An aspartate set among leucines is the most distinctive residue of this site on the target, a bacterial protein containing a putative restriction endonuclease domain.

Target sequence: MASIFPQSIPRGRIILTYDDYRLLPDDRNRYEILDGELSVTPAPSIKHQRISGRLYLILANHIFANHLGDIYTAPTDLILAPTIVAQPDLIFIGNDRRHIVTERAIEGSPTLLIEILSPSTNRTDRLTKAQLYAKHQVPHYWLVDSDQQTLEAYDLVRDHYDLVVSAKDAEVFTPSLFPDLSIRLADLWQ

The starting design is a helical minibinder of 66 residues: SDAIRREIAALVHLVVQKAKKLIKVLESDDGDDEERDNLIRKIEQLLARIVERAEELAELEARARR

This is the structural model for those sequences.
């Protein structure tokens, strides 16, 4: 059945920016602008927060002990462009990129971005989001799937990501970005 | 459906904020015609997106009843 509410004369697709992002409400939702499109997700589950916190602890201990840079948890605004404002779950800033960290946001391309899947997001949507990171020259991207119990590491090749390391269940994950680090994945899922 | 409802609520919030700014521009003796026209265009685009998402929600809810 045809729509009874025909569109008025559209002036093209809405393109939202960081200026619009700043007007969004301060509530429990997470707001992102992804290539001009609004994305709204609810607060994460306890399982998501447990995995995020455990992964943060493992990485932070290694990063700080070896003076590799800084690591941040969500919520943290990442601004890659006026039309790209994201809130990744974990953000690693290597020493060569310290200048992108400001008082209010990270303004530029971090060294590593980590995303943890949730019931409100699917793999296709997350991979579309990762393409924005690749186009903005973020060299490393990790995708964590708590349901499948996988961790996938992607490296930037020109303007797209290639999968370079994958680990599942109780396997040991050994990322090339941190050559002296081994992560027992079983420690994340408990 | 909950994702669509959350998006609509956020878009409505943006319309309200831009309408408040538009009122201030219209009441100013130093009114900026470019700023006024940009605000009107943005409000129209936001409203069109809200209608689009509302139609999608209505279609999804009709399918669920079948």
């Amino acid at each position: 059945m045809a729509s009874i509410f025909p569109q008025s004369i559209p002036r093209g697709r809405i393109i939202l920016t960081y200026d619009d992002y700043r007007l969004l409400p301060d509530d429990r939702n997470r707001y992102e602008i992804l290539d001009g499109e609004l994305s709204v997700t609810p607060a994460p589950s306890i399982k998501h927060q447990r995995i995020s916190g455990r992964l943060y602890l493992i990485l932070a201990n290694h990063i700080f002990a070896n003076h590799l840079g800084d690591i941040y948890t969500a919520p943290t605004d990442l601004i890659l462009a006026p039309t790209i404002v994201a809130q990744p779950d974990l953000i690693f800033i290597g020493n060569d990129r310290r200048h992108i960290v400001t008082e209010r946001a990270i303004e530029g391309s971090p060294t590593l971005l980590i995303e943890i899947l949730s019931p409100s997001t699917n793999r296709t949507d997350r991979l579309t989001k990762a393409q924005l990171y690749a186009k903005h020259q973020v060299p490393h991207y990790w995708l964590v799937d708590s349901d499948q119990q996988t961790l996938e590491a992607y490296d930037l090749v020109r303007d797209h990501y290639d999968l370079v390391v994958s680990a599942k269940d109780a396997e040991v994950f050994t990322p090339s970005l941190f050559p002296d680090l081994s992560i027992r994945l079983a420690d994340l899922w408990q | 459906s909950d994702a669509i409802r959350r998006e609509i609520a956020a878009l409505v919030h943006l319309v309200v904020q831009k309408a408040k700014k538009l009122i201030k521009v219209l009441e100013s003796d130093d009114g900026d015609d470019e700023e006024r026209d940009n605000l009107i265009r943005k409000i129209e685009q936001l409203l069109a997106r809200i209608v689009e998402r509302a139609e999608e929600l209505a279609e999804l809810e009709a399918r669920a009843r079948r």

All structures and binding outcomes here are predicted, and none is measured. Each step edits the best design so far and is compared with it, and edits carry forward only where stated. Target residues are identified as such, and all others belong to the binder.

Problem 1. Leu14, on the first helix, rests against target Leu16, Leu23 and Leu24, while Gln45, on the second, touches target Ile14. What do Leu14→Asn and Gln45→Asp do?

Solution. Predicted binding is far weaker, and the binder cannot be placed with confidence. Both edits put more polar groups against hydrophobic side chains, a likely cause, though their shares cannot be separated.

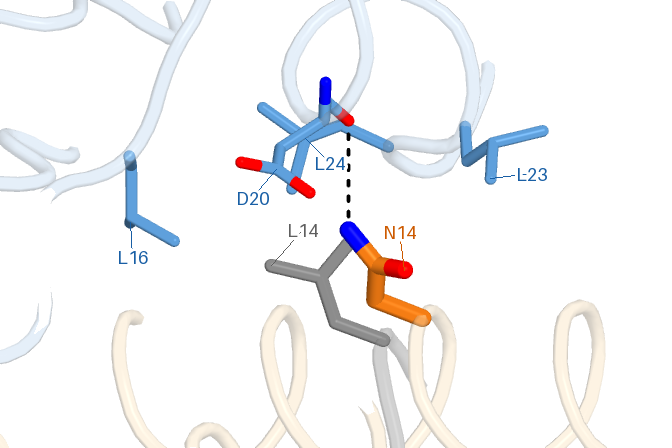
Leu14→Asn, with the old side chain gray, the new one orange, and target Leu16, Asp20, Leu23 and Leu24 blue. Only one of the repeated predictions is pictured each time, with dashes for its possible hydrogen bonds; the description keeps to bonds found in a majority of the models.

Problem 2. Gln45 touches target Ile14, and Glu55 has no steady partner. How does Gln45→Asp fare with Glu55→Trp?

Solution. The design ranks worse. Asp45 only grazes the loop around target Ile14, and Arg49 loses its salt bridge to target Glu37. Trp55 reaches target Phe5 and Ile9, and Glu52 pairs with target Arg11, but these gains apparently fail to cover the losses.

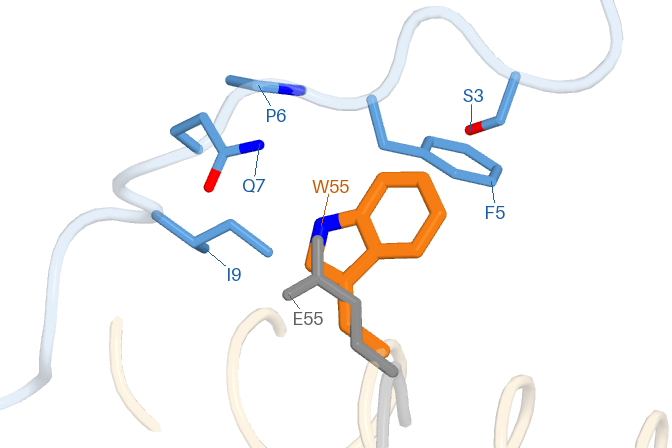
Glu55→Trp beside target Phe5 and Ile9.

Problem 3. Neither Asn38 nor Val51 makes lasting contact with the target. What follows from Asn38→Ala and Val51→Ala?

Solution. Predicted binding is about the same. The alanines also stay clear of the target, so there is probably little to gain or lose.

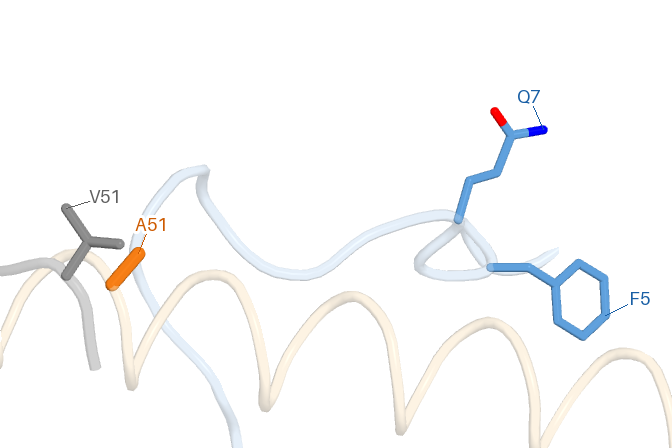
Val51→Ala with target Phe5 and Gln7.

Problem 4. Ala10 lies against target Tyr31, while Arg49 touches target Ile14 and pairs with target Glu37. What is the effect of Ala10→Leu and Arg49→Phe?

Solution. The predicted effect is strongly negative. Leu10 meets target Pro25, Tyr31 and Leu38, and Phe49 lies along target Gly12 to Ile14, without the salt bridge. The binder shifts, and Arg6, Leu11 and Leu14 lose target Pro42, Leu38 and Leu16, respectively. Added bulk, lost charge or both may unseat it.

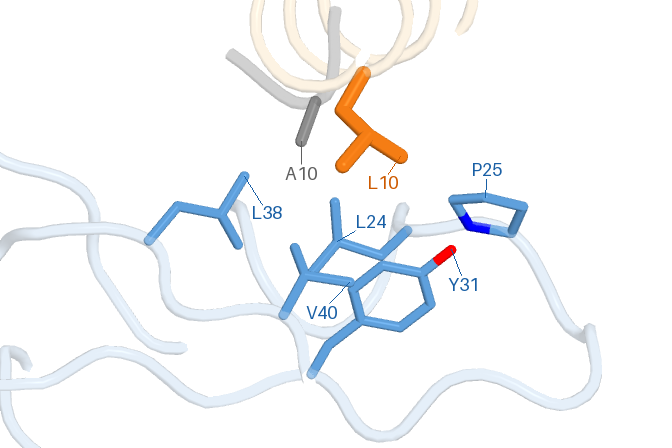
Ala10→Leu among target Pro25, Tyr31 and Leu38.

Problem 5. His13 hydrogen-bonds to the backbone of target Leu23 and touches target Leu24 and Pro25. Arg49 engages target Ile14 and Glu37. What happens with His13→Phe and Arg49→Lys?

Solution. The design ranks about level. Phe13 keeps the packing without the hydrogen bond, and Lys49 keeps both of arginine's partners. A ring and a positive charge seem sufficient for these roles.

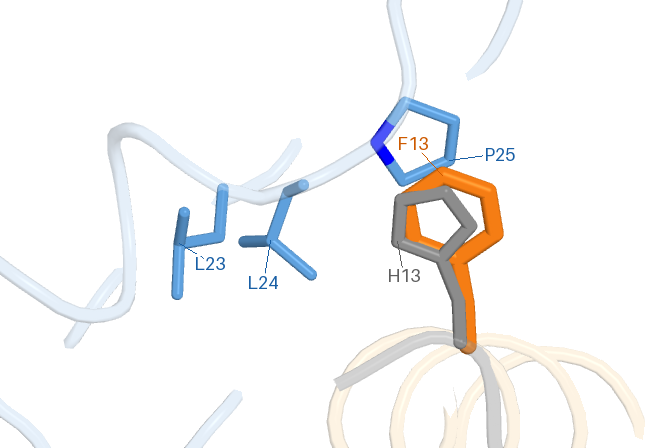
His13→Phe beside target Leu23, Leu24 and Pro25.

Problem 6. Ala10 touches target Tyr31, while Lys42 bonds to the backbone of target Ile15 and pairs with target Asp20. What comes of Ala10→Phe and Lys42→Glu?

Solution. The modelled interaction gets much weaker, and no reliable arrangement emerges. The ring may not fit, and target Asp20 may repel the glutamate.

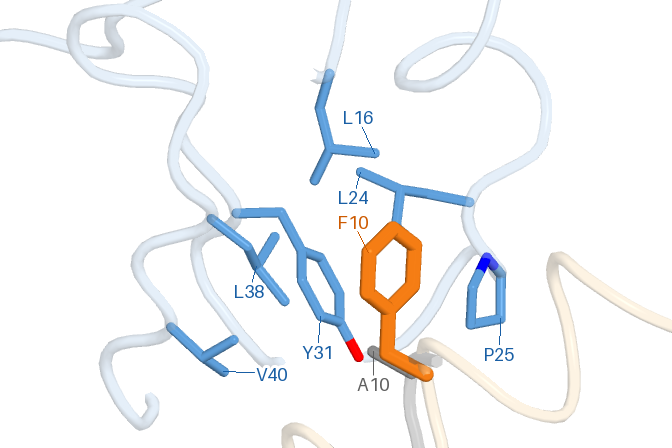
Ala10→Phe among target Leu24, Tyr31 and Leu38.

Problem 7. His13 contacts target Leu23, Leu24 and Pro25, and Gln45 contacts target Ile14. How do His13→Phe and Gln45→Leu perform together?

Solution. Predicted binding is stronger, and both edits carry forward. Phe13 rests on target Leu24 and Pro25, while Leu45 spreads across target Pro10, Gly12, Arg13 and Ile14. Lys42 loses its backbone hydrogen bond. Since Phe13 also appears in the neutral step 5, nonpolar coverage by Leu45 is the likelier cause, though neither edit is tested alone.

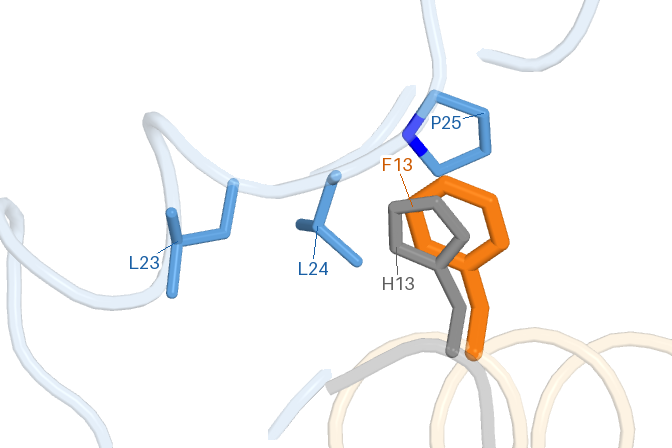
His13→Phe with target Leu23, Leu24 and Pro25.

Problem 8. Glu7 brushes target Leu38 and Val40, and Glu44 has no regular contact. What do the charge reversals Glu7→Lys and Glu44→Arg bring?

Solution. The design is predicted to bind worse. Lys7 pairs with target Glu37 and both touches target Leu38 and bonds to its backbone. Arg44, Val51 and Glu55 reach target Pro10, Phe5 and Ser3, respectively. These added contacts do not explain the decline.

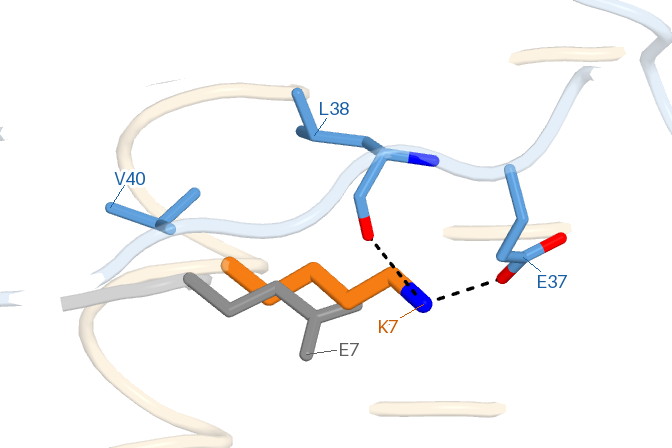
Glu7→Lys near target Glu37, Leu38 and Val40.

Problem 9. Leu45 covers the loop from target Pro10 to Ile14, and Leu46 also touches that isoleucine. What results from Leu45→Trp and Leu46→Tyr?

Solution. The design ranks far worse. Trp45 retains only target Ile14, Tyr46 instead hydrogen-bonds to target Asp20, and Leu14 loses target Leu16. Neighboring large rings probably fit this surface less closely than the leucines.

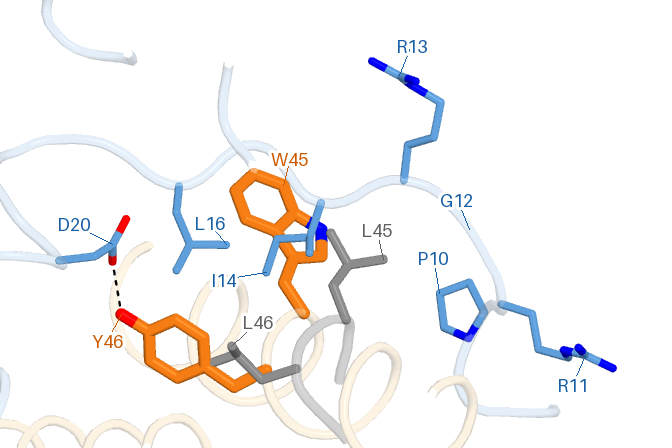
Leu45→Trp and Leu46→Tyr with target Pro10, Ile14, Leu16 and Asp20.

Problem 10. Arg6 lies on target Val40 and Pro42, and Leu14 on target Leu16, Leu23 and Leu24. What happens with Arg6→Gln and Leu14→Phe?

Solution. Predicted binding is much weaker. Gln6 turns to bond with target Asn29, and Phe14 trades target Leu23 for target Asp20. Ala10 loses target Tyr31, and Phe13 slips from its partners onto target Leu23. Together the edits seem to disturb how the first helix sits.

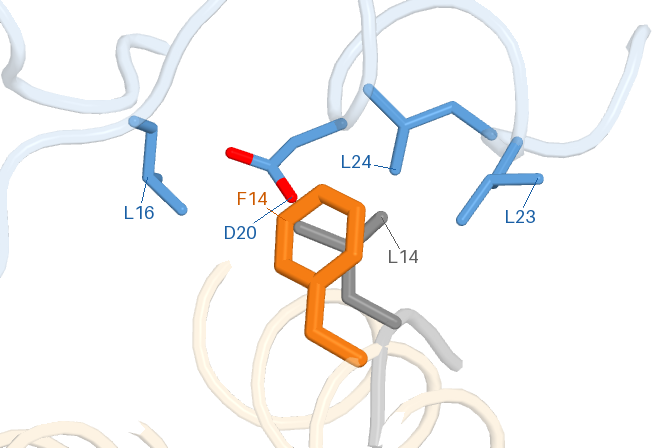
Leu14→Phe among target Leu16, Asp20, Leu23 and Leu24.

Problem 11. Arg41 and Glu55, on the second helix, lack steady target contacts. How do Arg41→Lys and Glu55→Ile fare?

Solution. The modelled interaction is essentially unchanged. Neither replacement engages the target, which probably explains why.

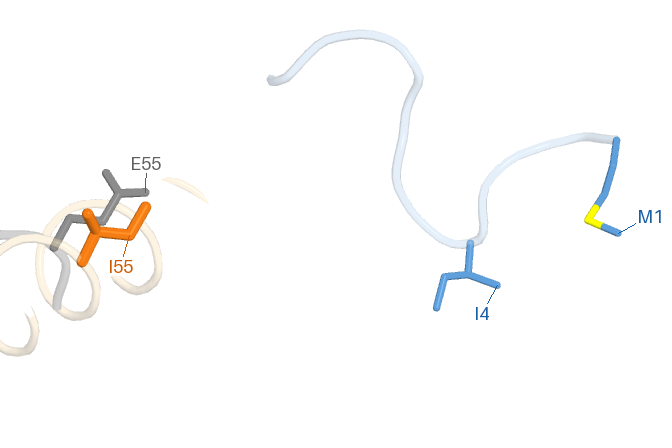
Glu55→Ile with target Met1 and Ile4.

Problem 12. Arg6 touches target Val40 and Pro42, and Leu46 touches target Ile14. What is the effect of Arg6→Lys and Leu46→Met?

Solution. The predicted effect is negative. Lys6 keeps target Val40 and bonds to target Asn29 but loses target Pro42, while Met46 still meets target Ile14. Arginine's broad, flat tip may be missed, or methionine's flexibility may carry a cost.

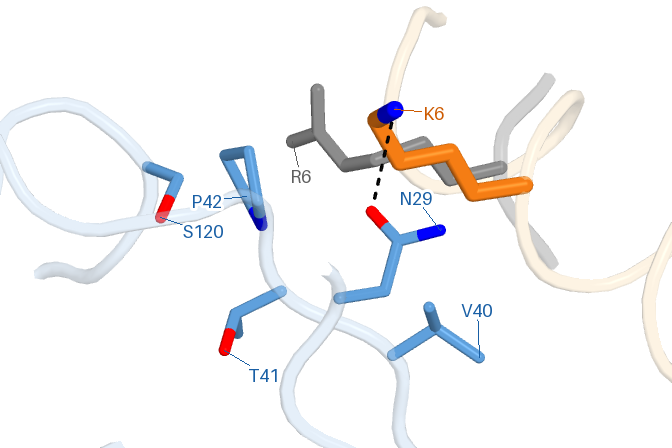
Arg6→Lys near target Asn29, Val40 and Pro42.

Problem 13. Lys21 rests on target Leu23, and Lys42 now only skims target Ile14, Ile15 and Asp20. What do Lys21→Pro and Lys42→Tyr do?

Solution. The design is predicted to bind worse. Tyr42 touches target Ile14 and bonds to target Asp20, and Phe13 gains target Leu23, but Pro21 loses contact. Proline lacks the backbone hydrogen a helix needs, which may outweigh the gains.

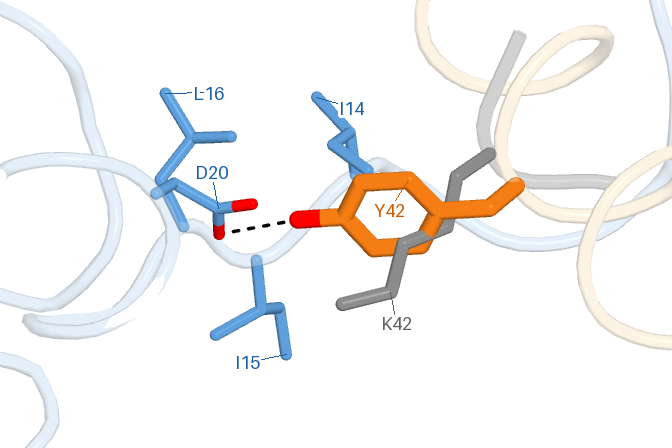
Lys42→Tyr beside target Ile14, Ile15 and Asp20.

Problem 14. Phe13 sits against target Leu24 and Pro25, while Glu44 has no steady partner. What follows from Phe13→Lys and Glu44→Lys?

Solution. The modelled interaction gets weaker. Lys13 keeps target Pro25 and forms a salt bridge with target Asp27 but loses target Leu24, and Lys44 reaches target Pro10. An exposed charge pair may be a poor exchange for a ring on a hydrophobic surface.

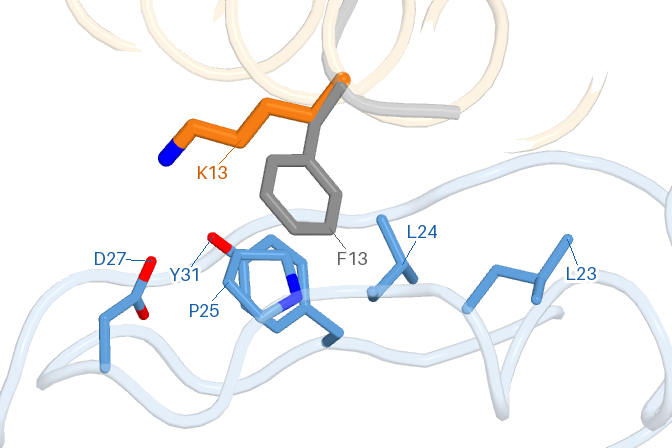
Phe13→Lys with target Leu24, Pro25 and Asp27.

Problem 15. Ala10 meets target Tyr31, and Leu46 meets target Ile14. How do Ala10→Trp and Leu46→Tyr perform?

Solution. Predicted binding is far weaker, with no dependable placement of the binder. Crowding is plausible, since every step that enlarges position 10 or includes Tyr46 fares badly, though always alongside another edit.

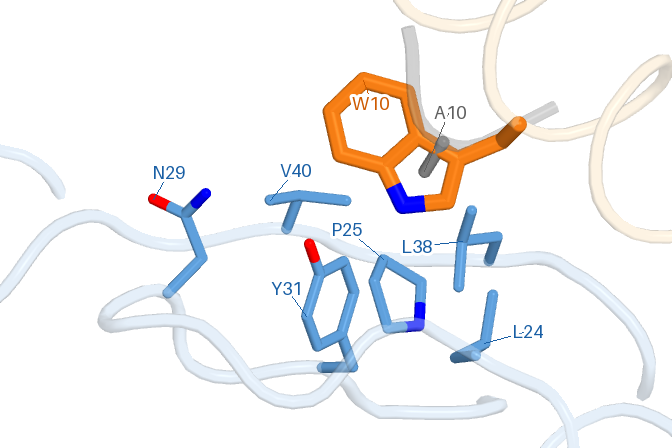
Ala10→Trp among target Pro25, Tyr31 and Leu38.

Problem 16. Ala10 touches target Tyr31, and Lys18 forms a salt bridge with target Asp20. What comes of Ala10→Gly and Lys18→Tyr?

Solution. The design is predicted to bind better, and both edits carry forward. Tyr18 hydrogen-bonds to target Asp20 and leans on target Leu23, while Gly10 just brushes target Leu24 and Leu38. Arg6 gains a bond to the backbone of target Val40, and Leu14 reaches target Asp20. Tyrosine may suit this mixed polar and nonpolar spot, and glycine may let the helix settle closer, but the credit cannot be divided.

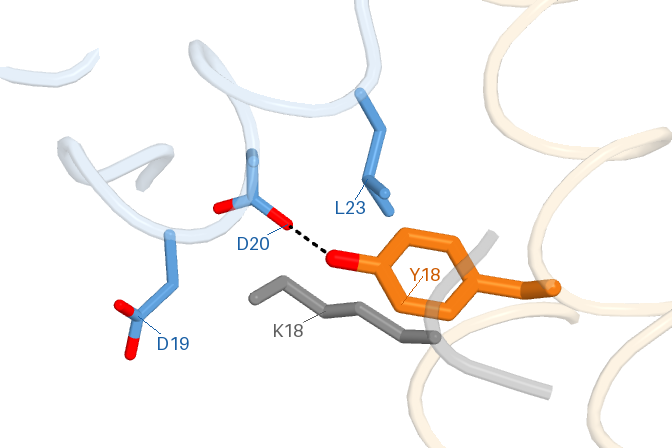
Lys18→Tyr beside target Asp19, Asp20 and Leu23.

Problem 17. Arg6 bonds to target Val40 and lies across it and target Pro42, while Leu45 covers target Gly12 and Ile14. What results from Arg6→Ser and Leu45→Asp?

Solution. The predicted effect is strongly negative. Ser6 keeps only its packing against target Val40, and Asp45 only target Ile14. Lost reach and a charge against a hydrophobic loop are likely causes, consistent with the earlier Asp45 steps.

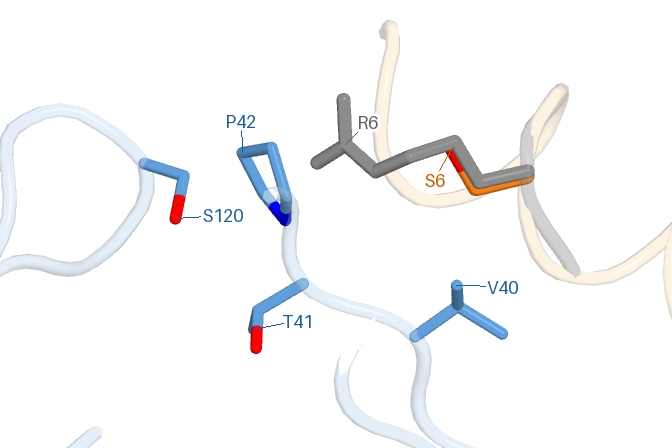
Arg6→Ser near target Val40, Thr41 and Pro42.

Problem 18. Glu7 now rests on target Leu38, and Glu44 still lacks a partner. How do Glu7→Lys and Glu44→Arg fare in this setting?

Solution. The design ranks worse, as in step 8. Lys7 keeps target Leu38, and Arg44 hardly reaches target Pro10. The contacts again offer no clear reason.

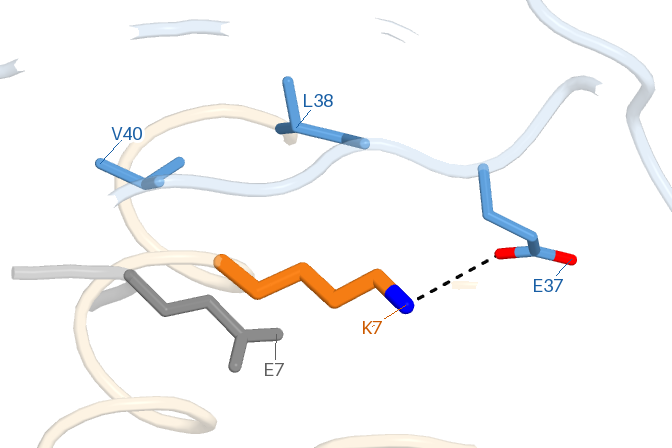
Glu7→Lys with target Glu37, Leu38 and Val40.

The best design overall comes from step 16 and carries Ala10→Gly, His13→Phe, Lys18→Tyr and Gln45→Leu. It ranks better than the start, and its interface is predicted with confidence.

Final sequence: SDAIRREIAGLVFLVVQYAKKLIKVLESDDGDDEERDNLIRKIELLLARIVERAEELAELEARARR

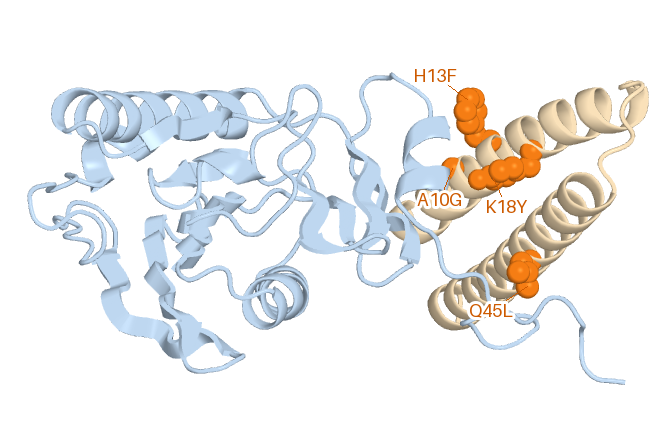
The final complex, with the target pale blue, the binder pale orange, and side chains that differ from the start as orange spheres.

The predictions favor a first helix that fits closely over target Leu16, Leu23 and Leu24. That means leucine at position 14, a ring at 13, and a very small residue at 10, with glycine there and tyrosine at 18 the best pairing tried. Arginine at 6 suits target Val40 and Pro42, Glu7 and Leu11 cover target Leu38, and Gln17 and Lys21 border target Leu23. On the second helix, they favor leucines at 45 and 46 around target Ile14, with positive side chains at 42 and 49 facing target Asp20 and Glu37.

Because the edits come in pairs, the warnings are inferences. The predictions disfavor bulk at 10, asparagine or phenylalanine at 14, lysine at 13, shorter side chains at 6, aspartate at 45, large rings at 45 and 46, proline at 21, and joint charge reversal at 7 and 44. New contacts at the edge of the site are not expected to make up for disturbed packing at its center.